Antibody mutants against a RelE/ParE-family toxin

F41 is the residue to notice first on this target: an aromatic side chain on a helical face made mostly of smaller greasy residues, including L15, L34, A37 and I16. Close by sit D42 and R45, an acid and a base, so a binder here must cover a hydrophobic patch and also deal with charge at its edge. Strand residues L5, I6 and L7 form another side of the site, and P9, E10, V12 and H13 continue it.

The target is a bacterial type II toxin-antitoxin system toxin of the RelE/ParE family. The binder is an antibody Fv. Residues prefixed H: or L: belong to its heavy or light chain, numbered sequentially along each chain; residues without a prefix belong to the toxin.

Toxin sequence: MTLPLILRPEAVHDLIVAHEWYEEQKVTLGADFLAQASAIFDRIRAFPEMYGIIWQDVRSCSLRRFPYVVYYRVLAERIEVLAVLHGSLNPA

Starting antibody, heavy and light chains: VH: QVQLVQSGAEVKKPGASVKVSCKVSGYTADDIYIHWVRQAPGKGLEWMGGFLIIVRAAIYAQKFQGRVTMTEDTSTDTAYMELSSLRSEDTAVYYCATGDLGDLFSINLDPWGQGTLVTVSS VL: QSVVTQPPSVSAAPGQKVTISCSGSSSTIGSFEVSWYQQLPGTAPKLLIYDDTERASGIPDRFSGSKSGTSATLGITGLQTGDEADYYCGTLDKRTWPGVFGGGTKLTVL

Predicted starting complex, target first:
Amino acid sequence: MTLPLILRPEAVHDLIVAHEWYEEQKVTLGADFLAQASAIFDRIRAFPEMYGIIWQDVRSCSLRRFPYVVYYRVLAERIEVLAVLHGSLNPA
Amino acid sequence: QVQLVQSGAEVKKPGASVKVSCKVSGYTADDIYIHWVRQAPGKGLEWMGGFLIIVRAAIYAQKFQGRVTMTEDTSTDTAYMELSSLRSEDTAVYYCATGDLGDLFSINLDPWGQGTLVTVSS
Amino acid sequence: QSVVTQPPSVSAAPGQKVTISCSGSSSTIGSFEVSWYQQLPGTAPKLLIYDDTERASGIPDRFSGSKSGTSATLGITGLQTGDEADYYCGTLDKRTWPGVFGGGTKLTVL
Repeated sequence: MTLPLILRPEAVHDLIVAHEWYEEQKVTLGADFLAQASAIFDRIRAFPEMYGIIWQDVRSCSLRRFPYVVYYRVLAERIEVLAVLHGSLNPA
Repeated sequence: QVQLVQSGAEVKKPGASVKVSCKVSGYTADDIYIHWVRQAPGKGLEWMGGFLIIVRAAIYAQKFQGRVTMTEDTSTDTAYMELSSLRSEDTAVYYCATGDLGDLFSINLDPWGQGTLVTVSS
Repeated sequence: QSVVTQPPSVSAAPGQKVTISCSGSSSTIGSFEVSWYQQLPGTAPKLLIYDDTERASGIPDRFSGSKSGTSATLGITGLQTGDEADYYCGTLDKRTWPGVFGGGTKLTVL
């Protein structure tokens, strides 16, 4: 039984911005980006504590094929995705 | 064309939970965003949260965080909203509606389900 | 109260014009597009206007939307008795993301 994965508003915005940017580069590239985000979210759901802590209780995991990093935390009843940022950016 | 058909009306006692279903048909992409909106009798529309199908993840309005769970079953194309610890003020019509990822800087909710009345009374 | 506000009611005679305002802030209407919904009695809301000004499919051109700064306006010309309904604006809020609705405006056609 896996914990539910919940997106913080900031992470939803991050996914939206990245999706739109990649779609502007090439039709279907935004969809590919979201598919890779989905695959990493699946892995985080399956193994919530597999990826290392980078700050306090925040963990990070990189997407395949795209230079983006998922920042998340594991809480008692849920996984919370805090941000999905380009690898050259620092989370706030 | 996309169609949303919701489960029937429910009567619940305070403290119980309710799970409303929303069957989605007529779409060809997994990038649909399912929204849940409620409307208490004589009141306005209140956004509760949504489920982004392609990443199978939810976002909840802060007011409902901790009481609401939104899910989707890909094998049946059915979205679910479950609200726990019901109170009399949760009496409302609960709607599902679709949004499109293609315009992510707005809420463009079309179409809507027919609504599901949930009555919470002792 | 709602982060986005609307007048509770407006009225006008058949054939006339009415406007319905939707007032927000830089965190809502100032940052995001506005949609408008019509809710006839006993029915689900129906999308009228999206992306501030675009009519949804099948919506006659006597319905119009506009935005200036942190306020949006729904205009309805050639009022008909069938336009009697509740009208809602919807947008996003940076703080509560994604959705907020105005409190609704009851249109009476006299």

Both the structures and the binding outcomes here are computed, the outcomes from scores on predicted interfaces, and nothing has been measured.

In the starting model, the second heavy-chain loop does much of the work. H:V55 packs against S38 and F41, H:I54 covers L34, and H:R56 forms a salt bridge with D42. H:I59 sits on P9 and V12, while H:A58 pairs backbone to backbone with L7. From the third heavy-chain loop, H:L104 and H:F105 reach I16, and L:W97 covers P9, V12, H13 and I16 from the light chain. This design is the first parent; each mutant is compared with the parent of the moment.

1. Against the toxin, the mutant with A to S at position H:58 and L to N at position H:104 is predicted to perform worse than the parent. In the parent, H:A58 holds a backbone pairing with L7 and H:L104 packs on I16. The model finds no dependable placement for the mutant, so neither contact can be traced. Both replacements add polarity beside a largely greasy surface, which may be part of the cost. The parent stays.

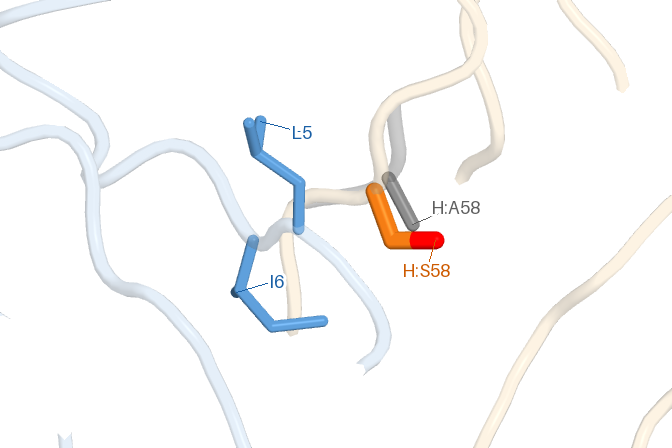
H:A58S near toxin residues L5 and I6, with the old side chain in gray, the new one in orange and the toxin in blue. Dashes in these pictures mark polar contacts in a single prediction; only those that persist from model to model count as bonds in the text.

2. The next mutant combines V to F at position H:55, I to P at position H:59 and F to G at position H:105; computed against the parent, the change is strongly negative for binding. The parent uses these positions to cover S38 and F41, P9 and V12, and I16 and E20 respectively. No reliable pose emerges for the mutant. Glycine has no side chain to replace the phenylalanine, a likely loss, but the three replacements cannot be separated. The parent stays.

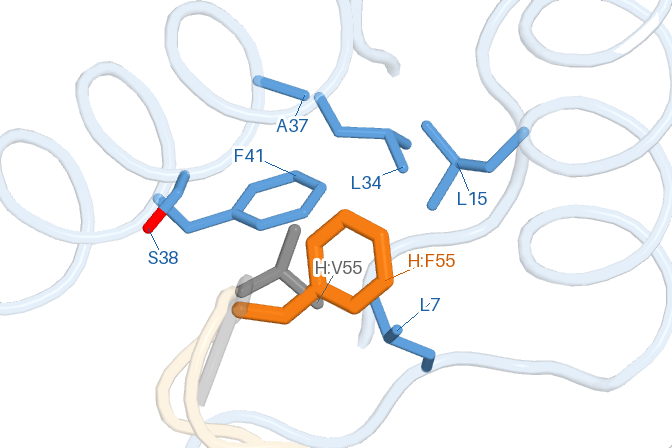
H:V55F with toxin residues L7, L15, L34, A37, S38 and F41.

3. Here the changes are V to Y at position H:55 and I to K at position H:59, and the predicted verdict is heavily destabilizing for binding. The parent's valine rests on S38 and F41, and its isoleucine on P9 and V12. Again the model does not commit to an arrangement, so new contacts cannot be read. A plausible reason is that lysine brings a charge to a spot where isoleucine met proline and valine. The parent is unchanged.

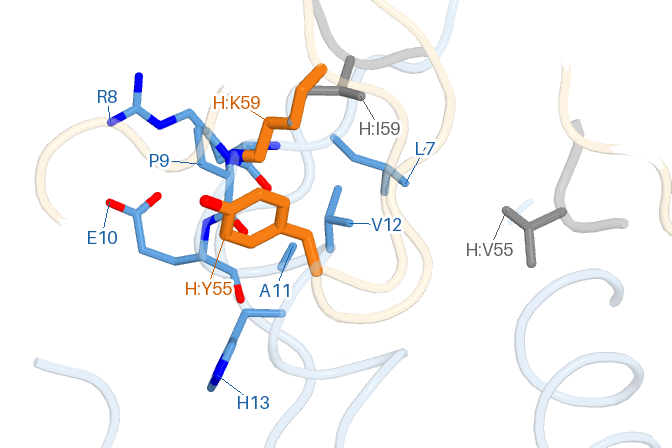
H:V55Y and H:I59K laid onto the earlier design's pose, near toxin residues L7, R8, P9, E10, A11, V12 and H13.

4. V to F at position H:55, together with P to L at position L:98, likely makes the antibody a much tighter binder than the parent. H:V55 touched only S38 and F41; H:F55 reaches L7, L15, L34, S38 and F41, and its backbone hydrogen-bonds to R45. L:P98 had no steady contact, whereas L:L98 packs on P9. Elsewhere, H:L52 gains V12, H:A57 gains L5 and L:W97 gains E10. The larger aromatic side chain probably helps by covering more of the greasy patch, though the leucine arrived with it. Both replacements carry forward in the new parent.

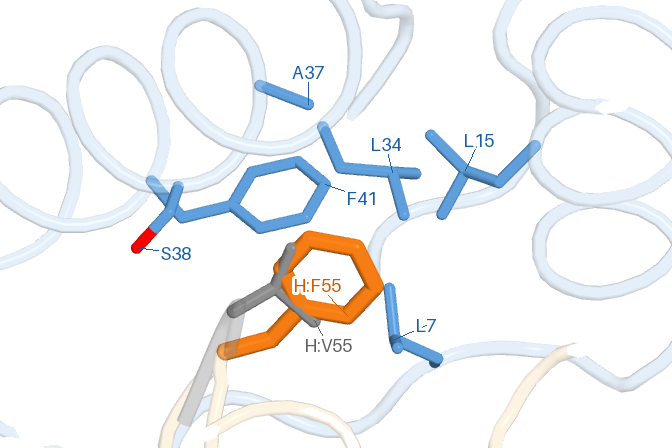
H:V55F with toxin residues L7, L15, L34, A37, S38 and F41.

5. Against the toxin, the mutant with F to N at position H:55 and L to I at position L:98 is predicted to perform far worse than the parent. The parent's phenylalanine spreads over L7, L15, L34, S38 and F41, and L:L98 rests on P9. With both replaced, no trustworthy pose remains. Asparagine is smaller and polar, a poor expected match for that hydrophobic surface; the isoleucine's share is unknown. The parent keeps H:F55 and L:L98.

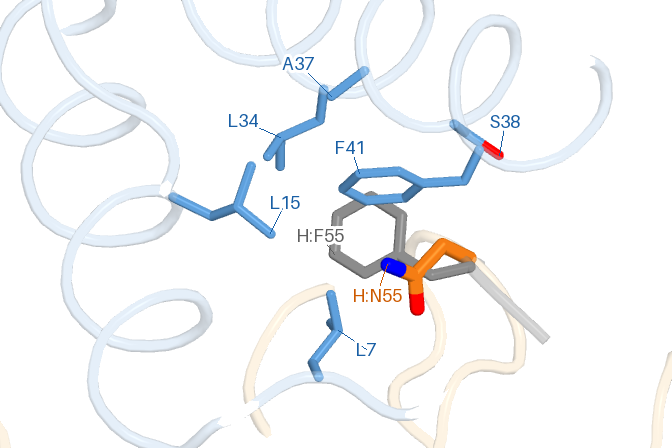
H:F55N with toxin residues L7, L15, L34, A37, S38 and F41.

6. Three replacements come together next: R to K at position H:56, L to G at position H:104 and W to L at position L:97. Computed against the parent, they are positive for binding. H:K56 keeps the salt bridge with D42 and the backbone hydrogen bond to R45, with its positive charge still near that of R45, but gives up packing on R45. H:G104 makes only slight contact with I16 and E20, where leucine packed on I16. L:L97 covers P9, E10 and H13, just as tryptophan did. These contacts show what is retained, not why the prediction improves. All three replacements join the parent.

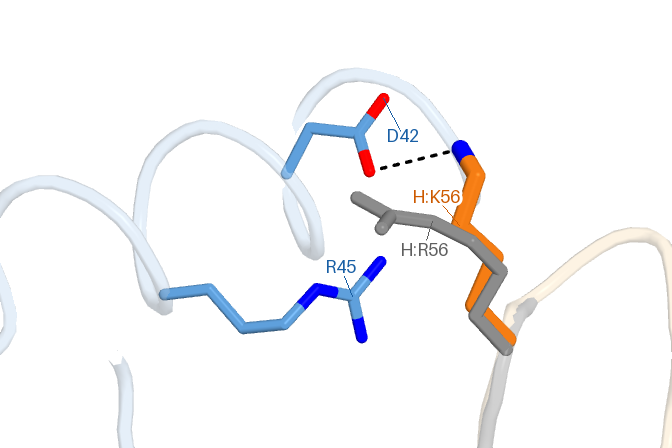
H:R56K beside toxin residues D42 and R45.

7. This mutant has F to V at position H:55, G to A at position H:104 and L to Y at position L:97, and the predicted verdict is strongly destabilizing for binding. H:F55 covered L15, L34, A37, S38 and F41; H:V55 keeps only S38 and F41, plus the backbone bond to R45. H:A104 gains firmer packing on I16 and V17, and L:Y97 still covers P9, E10 and H13. H:A57 loses its packing on L5, and H:A58 its backbone pairing there. The smaller side chain at H:55 is a likely contributor, since it leaves much of the patch uncovered. The parent stays.

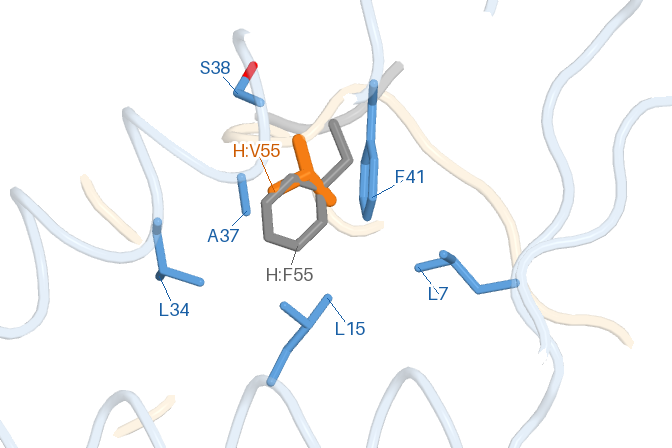
H:F55V with toxin residues L7, L15, L34, A37, S38 and F41.

8. G to E at position H:99, paired with F to L at position H:105, likely makes the antibody a looser binder than the parent. Position H:99 has no steady toxin contact before or after. At H:105, phenylalanine packs on H13, I16 and V17, while leucine retains H13 and I16 but loses V17. The smaller, non-aromatic side chain may simply cover less, though an effect from the new glutamate cannot be excluded. Neither replacement is kept.

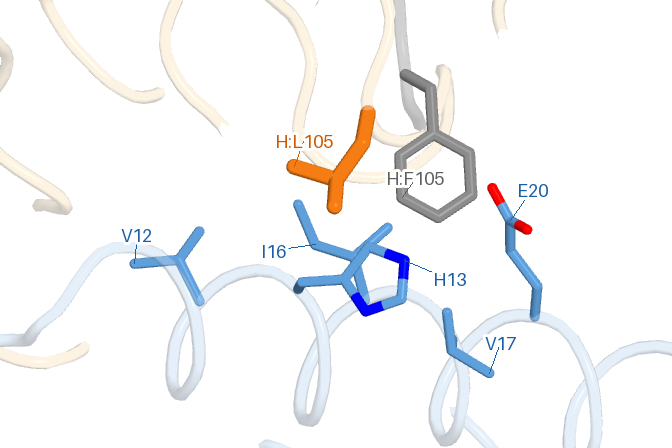
H:F105L among toxin residues V12, H13, I16, V17 and E20.

9. Against the toxin, the mutant with I to T at position H:54 and K to Y at position H:56 is predicted to perform far worse than the parent. H:T54 keeps the backbone hydrogen bond to S38 but loses the packing on L34. H:Y56 keeps its backbone bond to R45 and packs on that residue, yet the salt bridge with D42 is gone. H:F55 also loses A37. Replacing a charged lysine with neutral tyrosine leaves D42 without its partner, a probable part of the penalty. The parent stands.

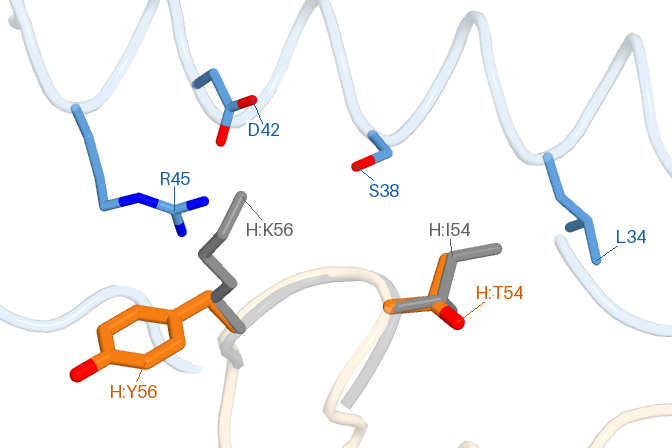
H:K56Y and H:I54T near toxin residues L34, S38, D42 and R45.

10. With I to R at position H:59 and L to E at position L:98, the computed comparison with the parent is strongly negative for binding. The parent's isoleucine packs on P9 and V12, and its light-chain leucine also packs on P9. The mutant has no pose firm enough to show where the new side chains go. Both replacements put charge where greasy side chains had met the toxin, which plausibly explains some of the loss. Neither goes forward.

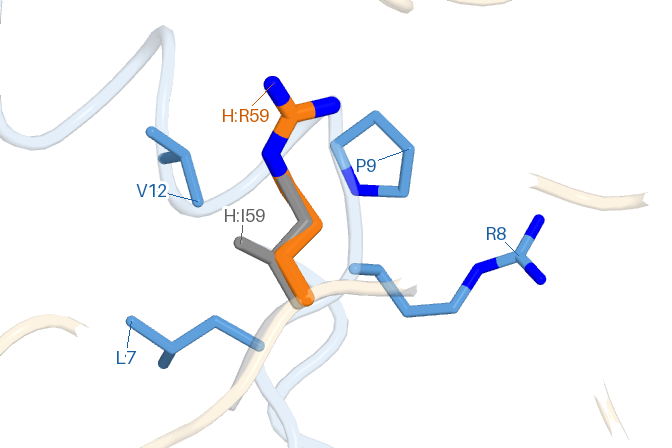
H:I59R with toxin residues L7, R8, P9 and V12.

11. The changes here are A to S at position H:57 and T to S at position L:96; the predicted verdict is destabilizing for binding. H:S57 still packs on L5 and L7, and its side chain adds hydrogen bonds to the backbone of L5 and to R45. Meanwhile, H:A58 loses its backbone pairing with L5, although H:F55 gains L7. L:96 grazes P9 in both versions. Added hydrogen bonds do not guarantee a better prediction, and these mixed contacts do not settle the reason. The parent remains.

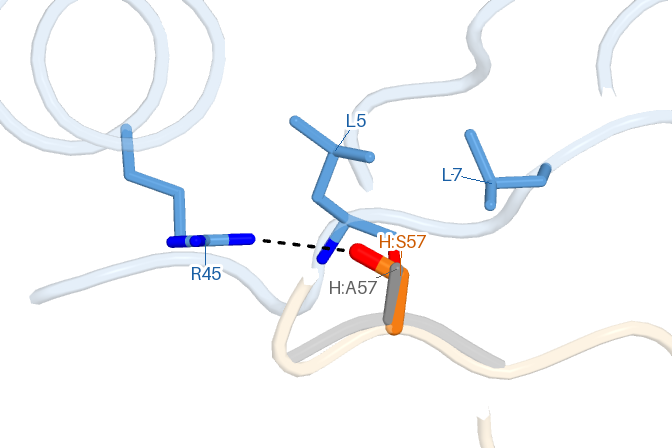
H:A57S near toxin residues L5, L7 and R45.

12. A to R at position H:58, L to F at position H:101 and F to N at position H:105 together likely make the antibody a looser binder than the parent. H:R58 keeps the backbone pairing with L5 and L7 and adds packing on I6. However, H:F101 loses L34, and H:N105 loses H13, I16 and V17. The whole pose shifts: H:I59 leaves P9 and V12 and H:F55 leaves A37, while H:F55 gains L7, H:K56 gains packing on R45 and L:L97 gains V12. Small, polar asparagine is a poor expected substitute for phenylalanine at H:105, but the shift blurs any single cause. The parent stays.

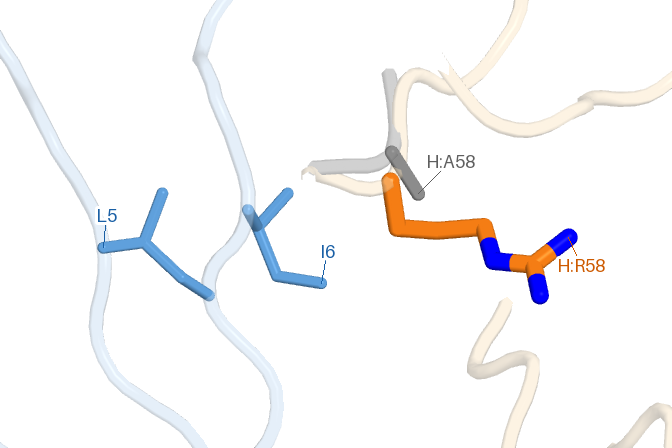
H:A58R beside toxin residues L5 and I6.

13. Against the toxin, the mutant with F to Y at position H:55 and L to D at position L:97 is predicted to perform worse than the parent. H:Y55 keeps L15, A37, S38, F41 and the backbone bond to R45, but loses L34. L:D97 barely reaches P9, where leucine had covered P9, E10 and H13. An aspartate facing the acidic E10 is a likely mismatch of charge, though the tyrosine may also contribute. Both positions keep their parent residues.

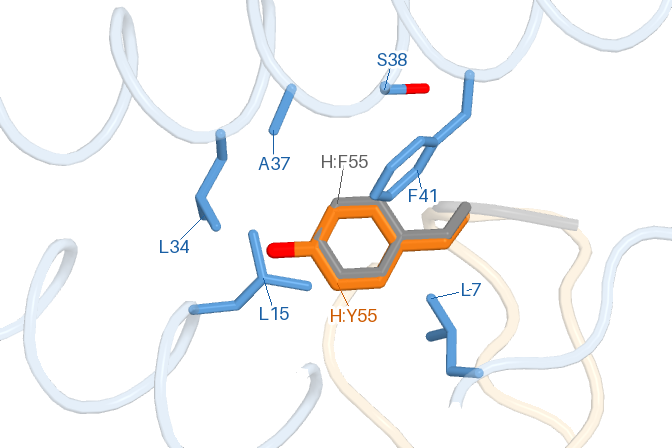
H:F55Y with toxin residues L7, L15, L34, A37, S38 and F41.

14. Two replacements fall in the first heavy-chain loop: A to S at position H:29 and D to R at position H:31. Computed against the parent, they are positive for binding. H:29 has no steady contact before or after. H:D31 also lacked one, but H:R31 packs on L34. The longer side chain may help by extending the antibody's reach, although the serine came with it. Both carry forward in the new parent.

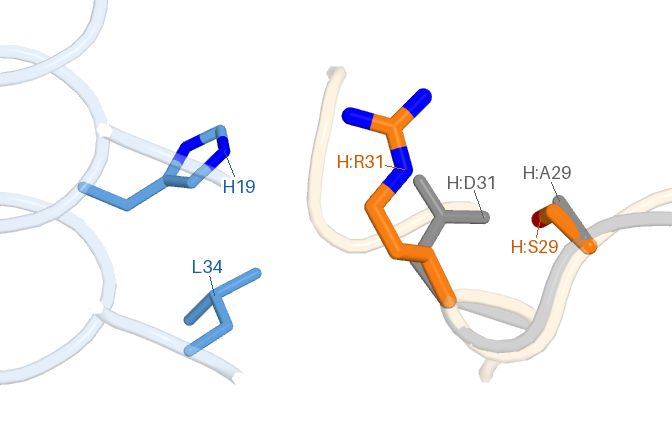
H:D31R and H:A29S near toxin residues H19 and L34.

15. For L to F at position H:52 with L to I at position H:101, the predicted verdict is neutral for binding, about level with the parent. H:F52 keeps V12 and adds L7. H:I101 packs on L34, whereas the parent's leucine packs on I16. All these side chains are hydrophobic, so one greasy contact may roughly replace another. The parent is retained.

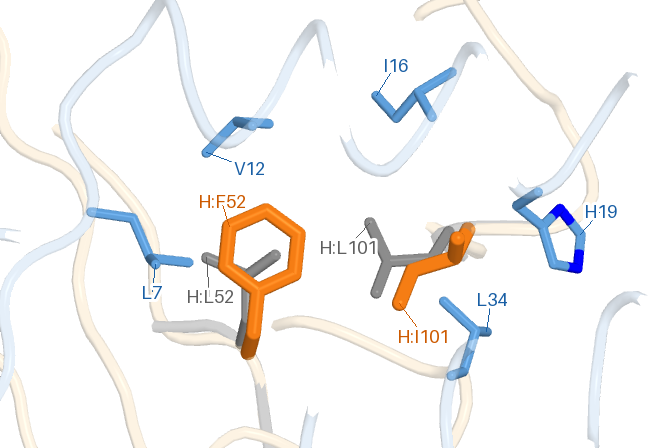
H:L52F and H:L101I with toxin residues L7, V12, I16, H19 and L34.

Final antibody, heavy and light chains: VH: QVQLVQSGAEVKKPGASVKVSCKVSGYTSDRIYIHWVRQAPGKGLEWMGGFLIIFKAAIYAQKFQGRVTMTEDTSTDTAYMELSSLRSEDTAVYYCATGDLGDGFSINLDPWGQGTLVTVSS VL: QSVVTQPPSVSAAPGQKVTISCSGSSSTIGSFEVSWYQQLPGTAPKLLIYDDTERASGIPDRFSGSKSGTSATLGITGLQTGDEADYYCGTLDKRTLLGVFGGGTKLTVL

This last parent, the mutant from paragraph 14, is the best overall and is predicted to bind far better than the starting antibody. It carries H:A29S, H:D31R, H:V55F, H:R56K, H:L104G, L:W97L and L:P98L, and its modelled interface is confident.

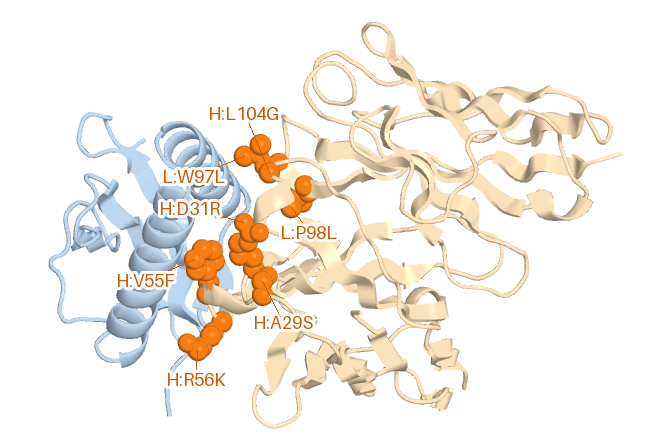
The whole final complex, with the toxin in pale blue, the antibody in pale orange and the side chains changed from the start as orange spheres.

What does this toxin want from a binder? The predictions favor a broad aromatic side chain at H:55, over L15, L34, A37, S38 and F41. Phenylalanine fares best there; mutants with asparagine, valine or tyrosine in its place all lose ground, though each carried another change. Phenylalanine is not sufficient by itself, as paragraph 2 shows.

Around it, the predictions favor isoleucine at H:54 for L34 and at H:59 for P9 and V12. Proline, lysine and arginine at H:59 all appear in much weaker mutants. A positive side chain at H:56 suits D42, with lysine or arginine able to form the salt bridge. Alanine remains the safer choice at H:57 and H:58, where the backbone pairing with L5 and L7 matters more than extra polar contacts appear to.

On the other side of the site, phenylalanine at H:105 is favored over glycine, leucine or asparagine for the H13, I16 and V17 surface. Leucines at L:97 and L:98 suit P9 and its neighbors; acids there are best avoided. Arginine at H:31 is promising for L34, while H:52 and H:101 seem to tolerate a change of hydrophobic side chain. H:104 remains unresolved. Because every mutant combined replacements, these are preferences to test one at a time, not proven rules.